The starting design was a nanobody against a yippee-like protein from the cactus Opuntia streptacantha, and it sat across a patch of strands and adjoining loops. No binding was measured: every structure and effect described here came from computational prediction.

Target sequence: MAEEVGSRLYYCFVCRNYVGRHDDIVSKAFQAHSGRAFLFSHAENIVAGPKEDRHLLTGLHTVADVFCSDCGESLGWKYIKAYEASQKYKEGKVVLEKFKIIQDD

Starting nanobody sequence: EVQLVESGGGLVQPGGSLRLSCVGSGRGIDKLVMGWYRQAPGQEPEFLARIGIKGGAVYADSVKGRFTISRDLAKSTVYLQMDYLKPEDTAVYYCNALGVPEEGEAWGQGTQVTVSS

Backbone model:
């Protein structure tokens, strides 16, 4: 059933599985090497892969790649831990790469 | 809670084929995202293939066209068919399962594949 309140939905670009809501976007200012990415406070129908420590431009983080649960396509990553205090707001949140998701309408 | 056991590894000549099996026990694999990885000595683990709960499959470029992931839900088993094997495919092959409640992932103990003449 379509939402009547105006919140747009996002879907996996491969299989169209539902993955999140526009209202859950915390920031549109993220960047993957593939292009723009959105930070979501919550995402649906994803599974997290192995945890990895990565030295990002903003410091050391523990992250896990996330995959669509239906088709297994890589969609982005989840922040597990941020070691810099200024980056702690990311913990538990999910980055979805913009061209890996499709907005309805 | 799910335990994974790989089998089917062994010694094979270049150009040969092997089919690896990964049997899940303790619970069914029907709601798990299953995958295959390999690790050669002194190297980082390499992703090979992943199969989603609806049966879609994703492959690493290095094995696309040569490896095929599949599953038999009734047997709680995921397979990796490996064709046209090369010496650089020599490694320990692992399966994993994602979406295990509260743990995030489960891994098998691995099976050795050696491609040598």
């Amino acid at each position: 059933m379509a939402e009547e309140v105006g919140s747009r939905l996002y879907y996996c670009f491969v299989c169209r599985n539902y993955v999140g809501r526009h209202d859950d976007i915390v920031s549109k200012a993220f960047q993957a090497h593939s292009g723009r990415a959105f930070l979501f406070s919550h995402a649906e129908n994803i599974v997290a892969g192995p945890k990895e420590d990565r030295h990002l431009l903003t410091g050391l983080h523990t992250v896990a790649d996330v995959f669509c649960s239906d088709c297994g396509e890589s969609l982005g990553w989840k922040y597990i831990k941020a070691y810099e205090a200024s980056q702690k707001y990311k913990e538990g949140k999910v980055v979805l790469e913009k061209f890996k998701i499709i907005q309805d309408d | 809670e799910v335990q994974l056991v790989e089998s089917g590894g062994g010694l094979v000549q270049p150009g040969g084929s092997l089919r690896l099996s990964c049997v899940g026990s303790g619970r069914g694999i029907d709601k798990l995202v299953m995958g295959w990885y390999r690790q050669a000595p002194g190297q980082e683990p390499e992703f090979l293939a992943r199969i989603g709960i609806k049966g879609g499959a994703v492959y690493a470029d290095s094995v696309k066209g040569r490896f095929t992931i599949s599953r038999d839900l009734a047997k709680s088993t995921v397979y990796l068919q490996m064709d046209y094997l090369k010496p650089e495919d020599t490694a320990v092959y692992y399966c994993n399962a994602l979406g295990v409640p509260e743990e995030g992932e489960a891994w098998g103990q691995g099976t050795q594949v050696t491609v040598s003449s």

Residues are numbered sequentially along each chain, rather than by an antibody scheme. The nanobody's CDR2 ran alongside a target loop, with I53 making backbone hydrogen bonds to target S69 and D70, and K54 making one to D70. Binder R50 lay against target F67 and hydrogen-bonded to the backbone of G72, a residue that binder V58 also touched. From CDR1, V33 met target V47 and S69, while L98 of CDR3 covered target V47, A48, G49 and F67. Each step was built on and compared with the best design so far, called the reference.

The first step, E to Q at position 105 in CDR3, was predicted to be beneficial. The glutamate had only grazed target G49 and P50, whereas the glutamine rested against P50. Nearby, binder E103 gained a backbone hydrogen bond and packing with target K51, and a salt bridge to K78, although I53 lost its bond to target D70 and L98 its contact with G49. A neutral amide probably suited the proline surface better than a charge and let the loop settle. This variant became the reference.

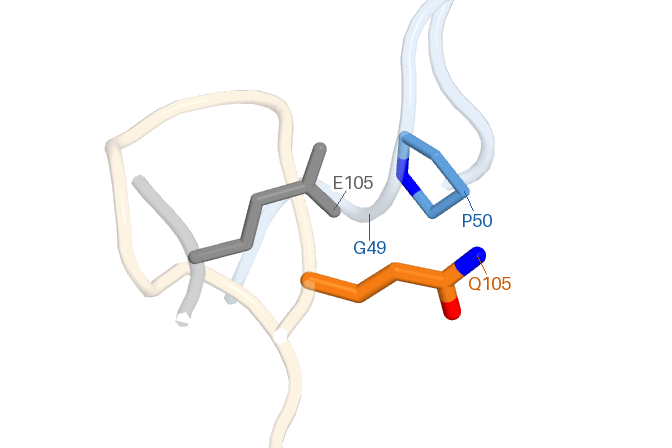
E to Q at position 105 beside target G49 and P50, with the old side chain in gray, the new one in orange and target residues in blue. Each close-up shows one of several predicted models, with close polar atoms joined by dashes; a bond that most other predictions lack is treated as absent in the text.

Changing L to I at position 98 was predicted to be neutral, and the reference was kept. The leucine had by now been resting on target F67; isoleucine reached V47 as well, but binder G104 lost its backbone hydrogen bond to target G49. Either aliphatic shape apparently served this nonpolar patch.

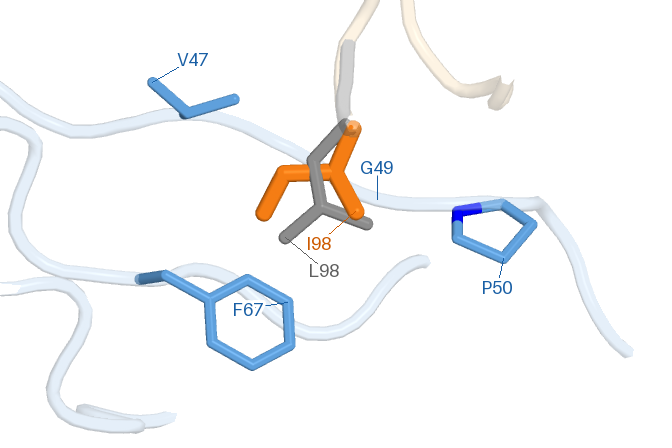
L to I at position 98, with target V47, G49, P50 and F67.

The next step combined G to K at position 56 with G to E at position 104, and computed binding stayed about level. Both glycines had made backbone hydrogen bonds, G56 to target D70 and G104 to target G49. The lysine instead touched target V14 and C71, and the glutamate found no lasting partner. Binder I53 and L98 recovered earlier contacts while E103 let go of target K51, so gains and losses may have cancelled. Neither mutation was kept.

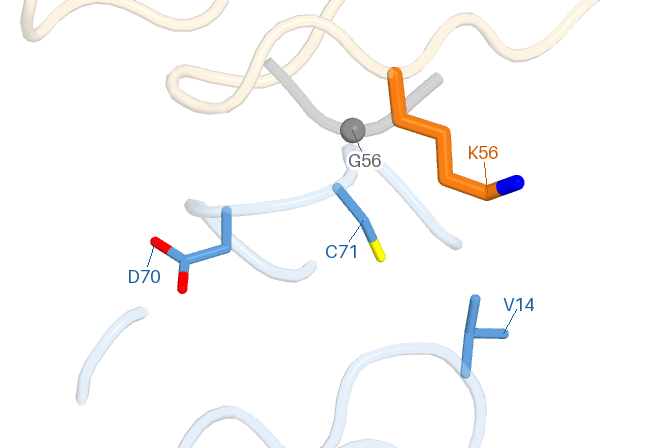
G to K at position 56, with target V14, D70 and C71.

L to G at position 98 was strongly disfavored by the calculation. Where leucine had covered target F67, glycine offered no side chain, and the nanobody could no longer be placed with confidence. Burial of that aromatic ring was probably one of the anchors of the complex.

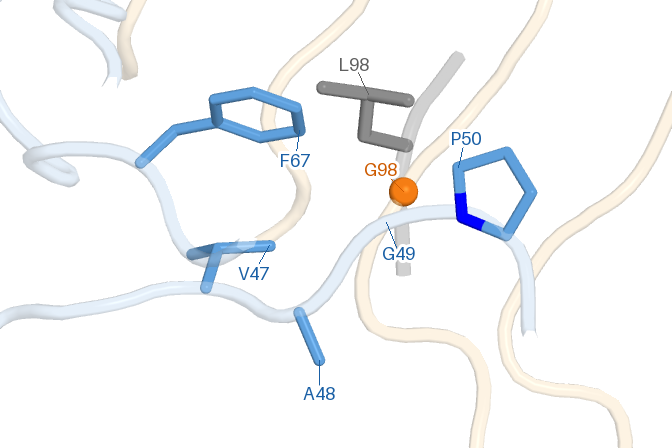
L to G at position 98, with target V47, A48, G49, P50 and F67.

Computed binding went down when G to K at position 56 was paired with V to L at position 58. The lysine lay against target C15, D70 and C71, in place of the glycine's backbone bond to D70, and the leucine touched target E73 as the valine had. Binder K54 also lost its backbone bond to D70. The larger residues may have nudged CDR2 off the target loop, but their shares could not be separated.

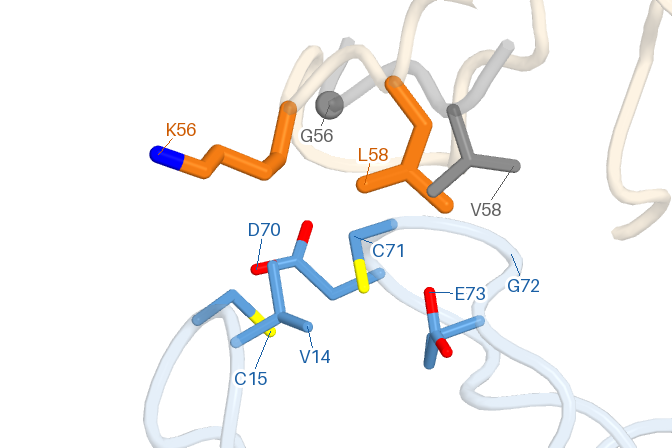
V to L at position 58 and G to K at position 56, with target V14, C15, D70, C71, G72 and E73.

V to M at position 58, together with Q to F at position 105, was predicted to be very harmful. The valine had met target E73 and the glutamine target P50, on opposite sides of the site. With both enlarged, no reliable binding arrangement emerged, leaving no contacts to show which was responsible.

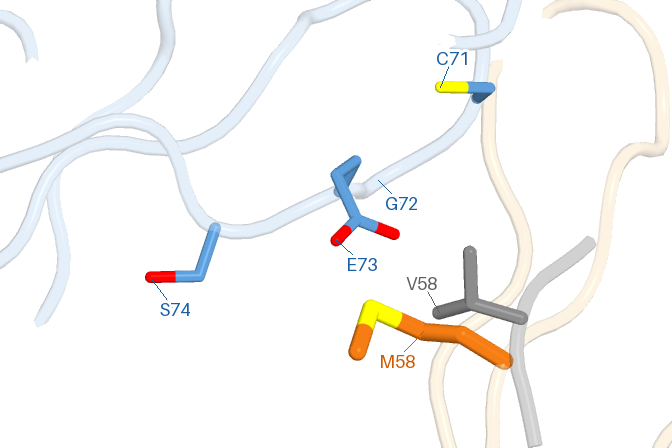
V to M at position 58, with target C71, G72, E73 and S74.

The mutation R to M at position 50 in CDR2 was computed to be highly unfavorable. Arginine had both lain against target F67 and G72 and hydrogen-bonded to the G72 backbone; with methionine the position of the nanobody became uncertain. Methionine is long and flexible too, but its side chain cannot donate a hydrogen bond, which suggested that the guanidinium group mattered.

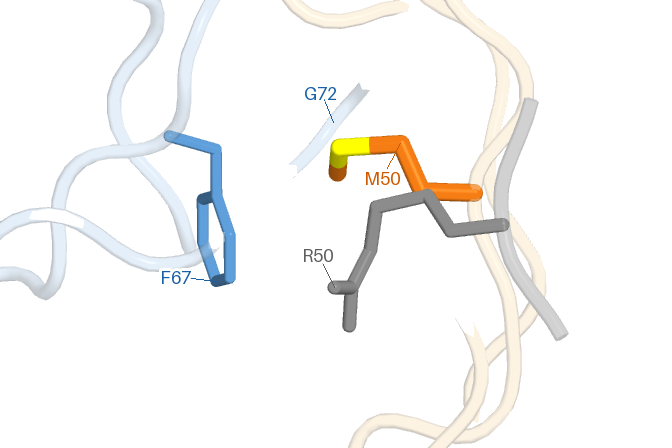
R to M at position 50, with target F67 and G72.

With Q to K at position 105, computed binding fell sharply. Lysine still touched target P50, but binder E103 lost its backbone bond to target K51, its salt bridge to K78 and its contact with I80. A positive charge may have been unwelcome near those target lysines. Since glutamate had also done less well than glutamine, the position seemed to prefer an uncharged side chain.

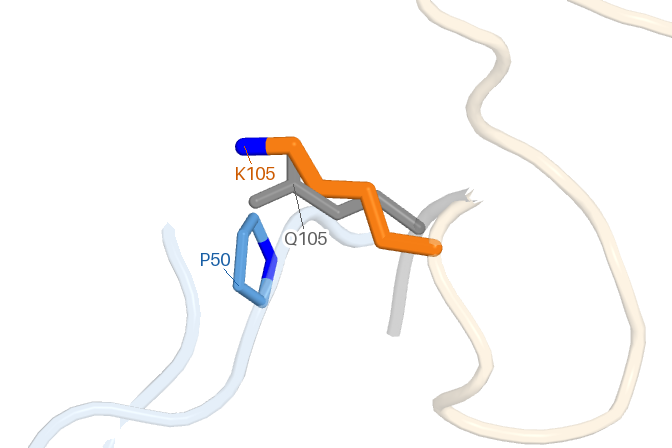
Q to K at position 105, with target P50.

I to Q at position 53 was predicted to be harmless, though no improvement, and was not adopted. Glutamine kept the backbone hydrogen bond to target S69 but gave up the isoleucine's packing there. In CDR3, G99 gained a backbone bond to target A48, and E103 came to touch the same residue. A nonpolar side chain was evidently dispensable at position 53.

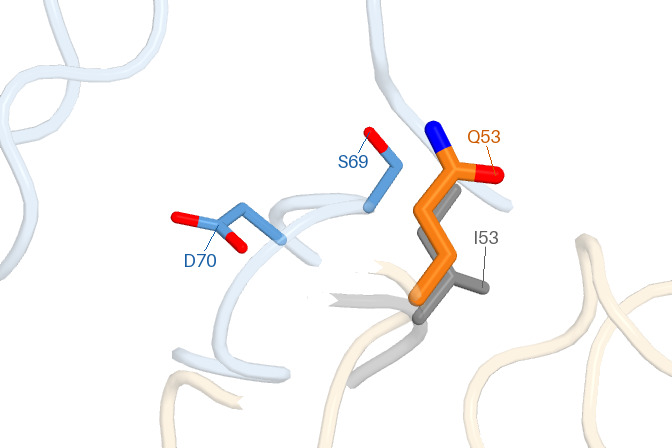
I to Q at position 53, with target S69 and D70.

The calculation disfavored L to F at position 98. The ring kept the contact with target F67 and added V47 and G49, and new contacts appeared elsewhere, including binder Y37 with target P50 and Q105 with the G49 backbone. However, binder E103 lost its hold on target K51, and V58 its contact with target E73. The extra bulk probably shifted CDR3, and a wider footprint did not make up for it.

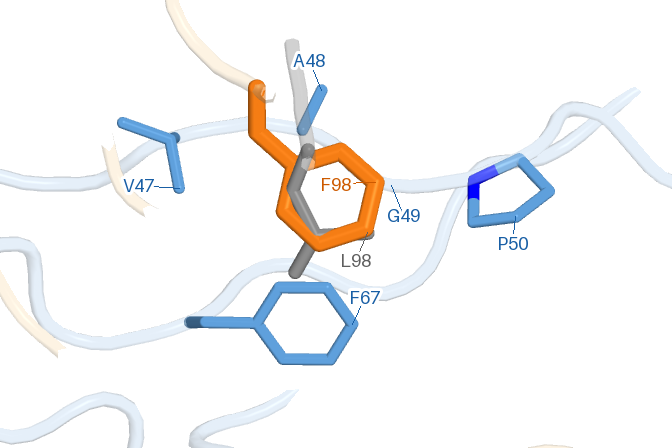
L to F at position 98, with target V47, A48, G49, P50 and F67.

A step joining L to P at position 98 and G to R at position 104 was predicted to be severely deleterious. The leucine had covered target F67 and the glycine had bonded to the backbone of target G49; the variant had no trustworthy placement. Proline restricts the backbone and arginine adds bulk and charge, so either could have disturbed CDR3.

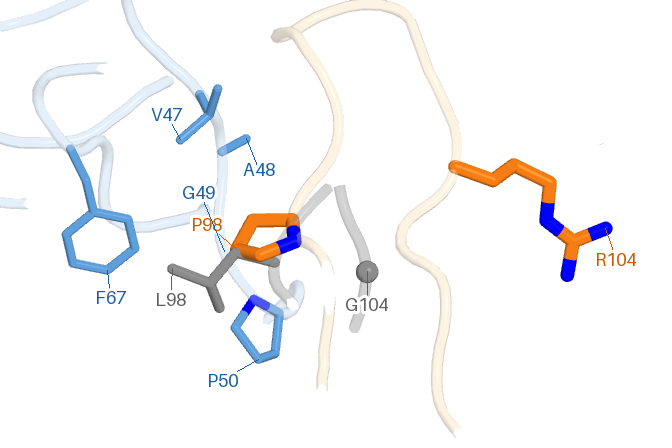
L to P at position 98 and G to R at position 104, with target V47, A48, G49, P50 and F67.

Computed binding went up with I to R at position 53. Arginine preserved the backbone bond to target S69 and traded the packing there for a salt bridge to D70. Binder G99 and E103 gained contacts with target A48, while R50 ceased to lie against G72. The same A48 contacts had appeared with glutamine to no net benefit, so pairing a positive charge with the aspartate was the likelier cause. The variant became the reference.

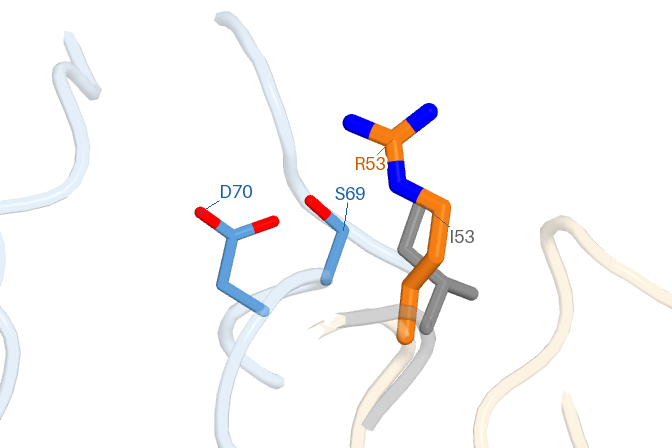
I to R at position 53, with target S69 and D70.

G to N at position 99 was predicted to be strongly deleterious. The glycine's backbone bond to target A48 disappeared, and asparagine merely brushed V47 and A48. Binder E103 also came away from target A48, K51 and A64. This part of CDR3 may have needed the small size or backbone freedom of glycine.

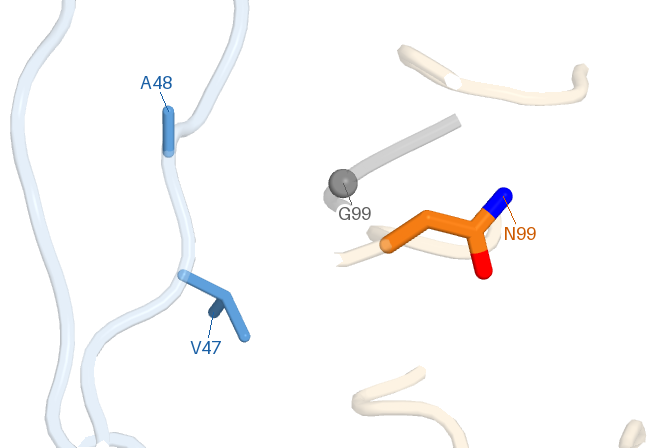
G to N at position 99, with target V47 and A48.

Introducing L to Q at position 98 along with E to F at position 103 lowered computed binding greatly. Glutamine still met target F67, and phenylalanine lay against target A48, K51, K78 and I80, but the salt bridge to K78 was gone. So were the backbone bonds from binder G99 and G104 to target A48 and G49. A polar group now faced an aromatic ring and a nonpolar group faced lysines; either mismatch could have contributed.

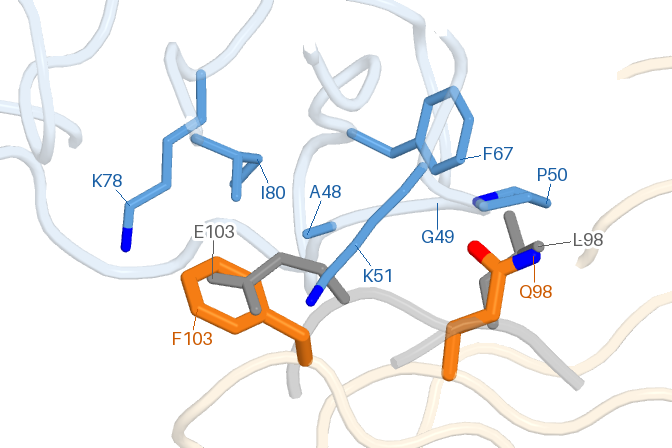
E to F at position 103 and L to Q at position 98, with target A48, G49, P50, K51, F67, K78 and I80.

L to A at position 32 in CDR1, made with K to R at position 54, was favored by the calculation. Neither residue at position 32 had a stable contact with the target, and arginine repeated the lysine's backbone bond and packing with target D70. The backbone bond to target A48 passed from binder G99 to E103, which lost its packing with A48 and A64. These contacts did not explain the gain, and neither mutation could be credited alone. Both entered the reference.

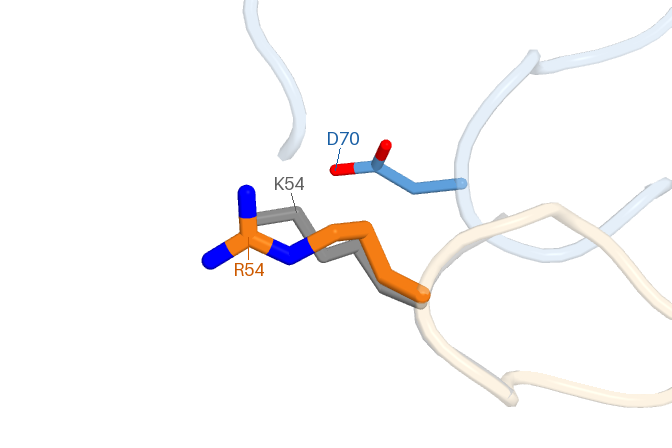
K to R at position 54, with target D70.

The pairing of G to E at position 52 and R to K at position 54 was computed to be very unfavorable. The glycine had skimmed target S69 through G72, with R54 bonded to D70, and the variant could not be positioned with any certainty. Because lysine had served at position 54 earlier, suspicion fell on the glutamate, which would bring bulk and a like charge close to D70, though it was not tested alone.

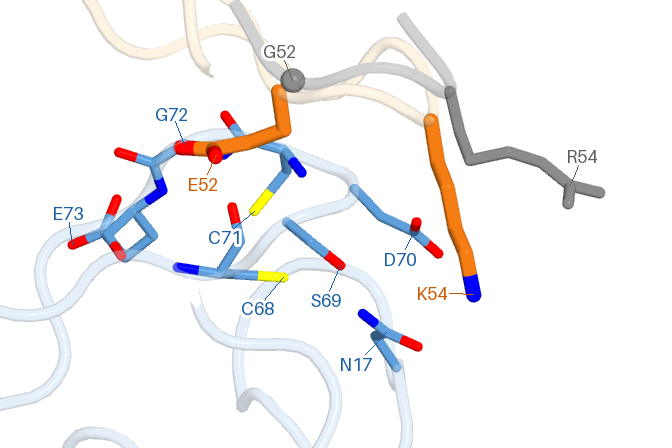
G to E at position 52 and R to K at position 54, laid onto the earlier design's pose, with target N17, C68, S69, D70, C71, G72 and E73.

G to F at position 99 was heavily disfavored by the calculation. The glycine had been only loosely touching target V47 and A48, and phenylalanine formed a backbone bond to A48, but binder E103 lost its own bond to that residue. Binder G56 lost its bond to target D70, even as R53 regained the salt bridge there. As with asparagine, adding a side chain seemed to unsettle the surrounding loop.

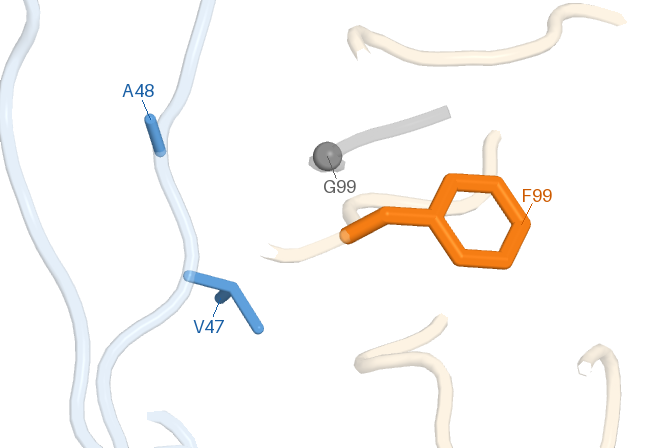
G to F at position 99, with target V47 and A48.

R to H at position 53 plus Q to F at position 105 was predicted to be markedly harmful. Histidine kept the backbone bond to target S69 and added a further hydrogen bond and packing there, while phenylalanine touched target P50 as glutamine had. Binder E103, however, lost its backbone bonds to target A48 and K51. This recalled the effect of lysine at position 105 and pointed toward the phenylalanine, without isolating it.

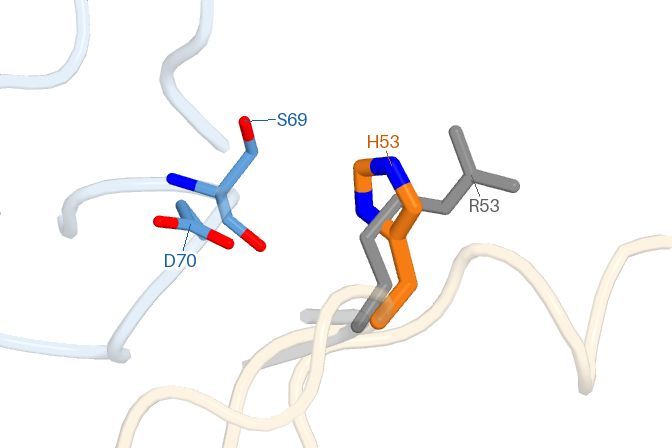
R to H at position 53, with target S69 and D70.

On its own, V to L at position 58 was predicted to be deleterious. Leucine kept the valine's contact with target E73 and added G72, and binder G52 gained a backbone bond to target D70. The contacts offered no explanation for the decline, but it agreed with the earlier variants that had enlarged this residue.

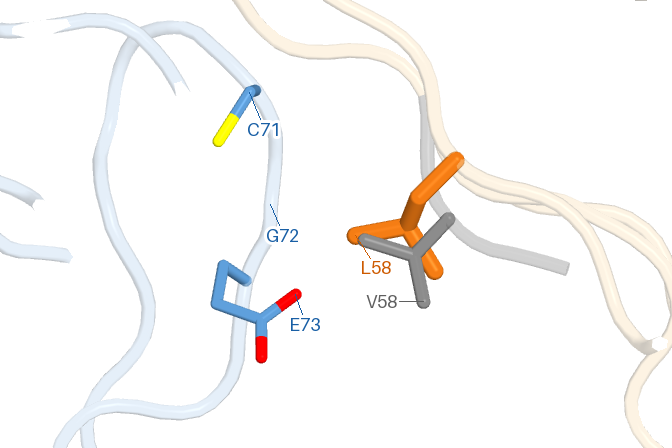
V to L at position 58, with target C71, G72 and E73.

The best design overall carried L to A at position 32, I to R at position 53, K to R at position 54 and E to Q at position 105. Its predicted binding was far better than that of the starting design, and its interface was modelled with confidence.

Final nanobody sequence: EVQLVESGGGLVQPGGSLRLSCVGSGRGIDKAVMGWYRQAPGQEPEFLARIGRRGGAVYADSVKGRFTISRDLAKSTVYLQMDYLKPEDTAVYYCNALGVPEEGQAWGQGTQVTVSS

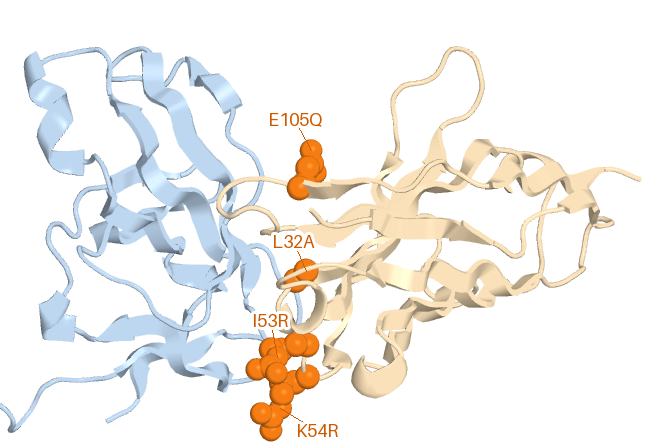
The final complex, with the target in pale blue, the binder in pale orange and the side chains that differ from the start as orange spheres.

The predictions favored a binder that covered the target's nonpolar center and hydrogen-bonded to the backbone on either side. At the center, they favored leucine or isoleucine at position 98 against target F67 and arginine at position 50 bridging F67 and G72, with V33, never varied, resting on target V47. Along the target's D70 loop, binder positions 53, 54 and 56 supplied backbone bonds. Arginine was preferred at 53, although its salt bridge was absent from the final model, and arginine at 54 helped only as tested, alongside alanine at 32. On the other side, the best arrangement had glutamine at 105 against target P50 and glutamate at 103 bonded to target A48 and K51 and paired with K78.

The calculation disfavored removing the side chain at position 98 or making it aromatic, replacing R50 with methionine, adding a side chain at 99, lengthening V58 and placing a charge at 105. Glutamate at 52 and phenylalanine at 105 were suspect, but appeared only in combinations. New contacts at the mutated residue were a poor guide to predicted binding, especially when they came at the expense of the bonds made by E103.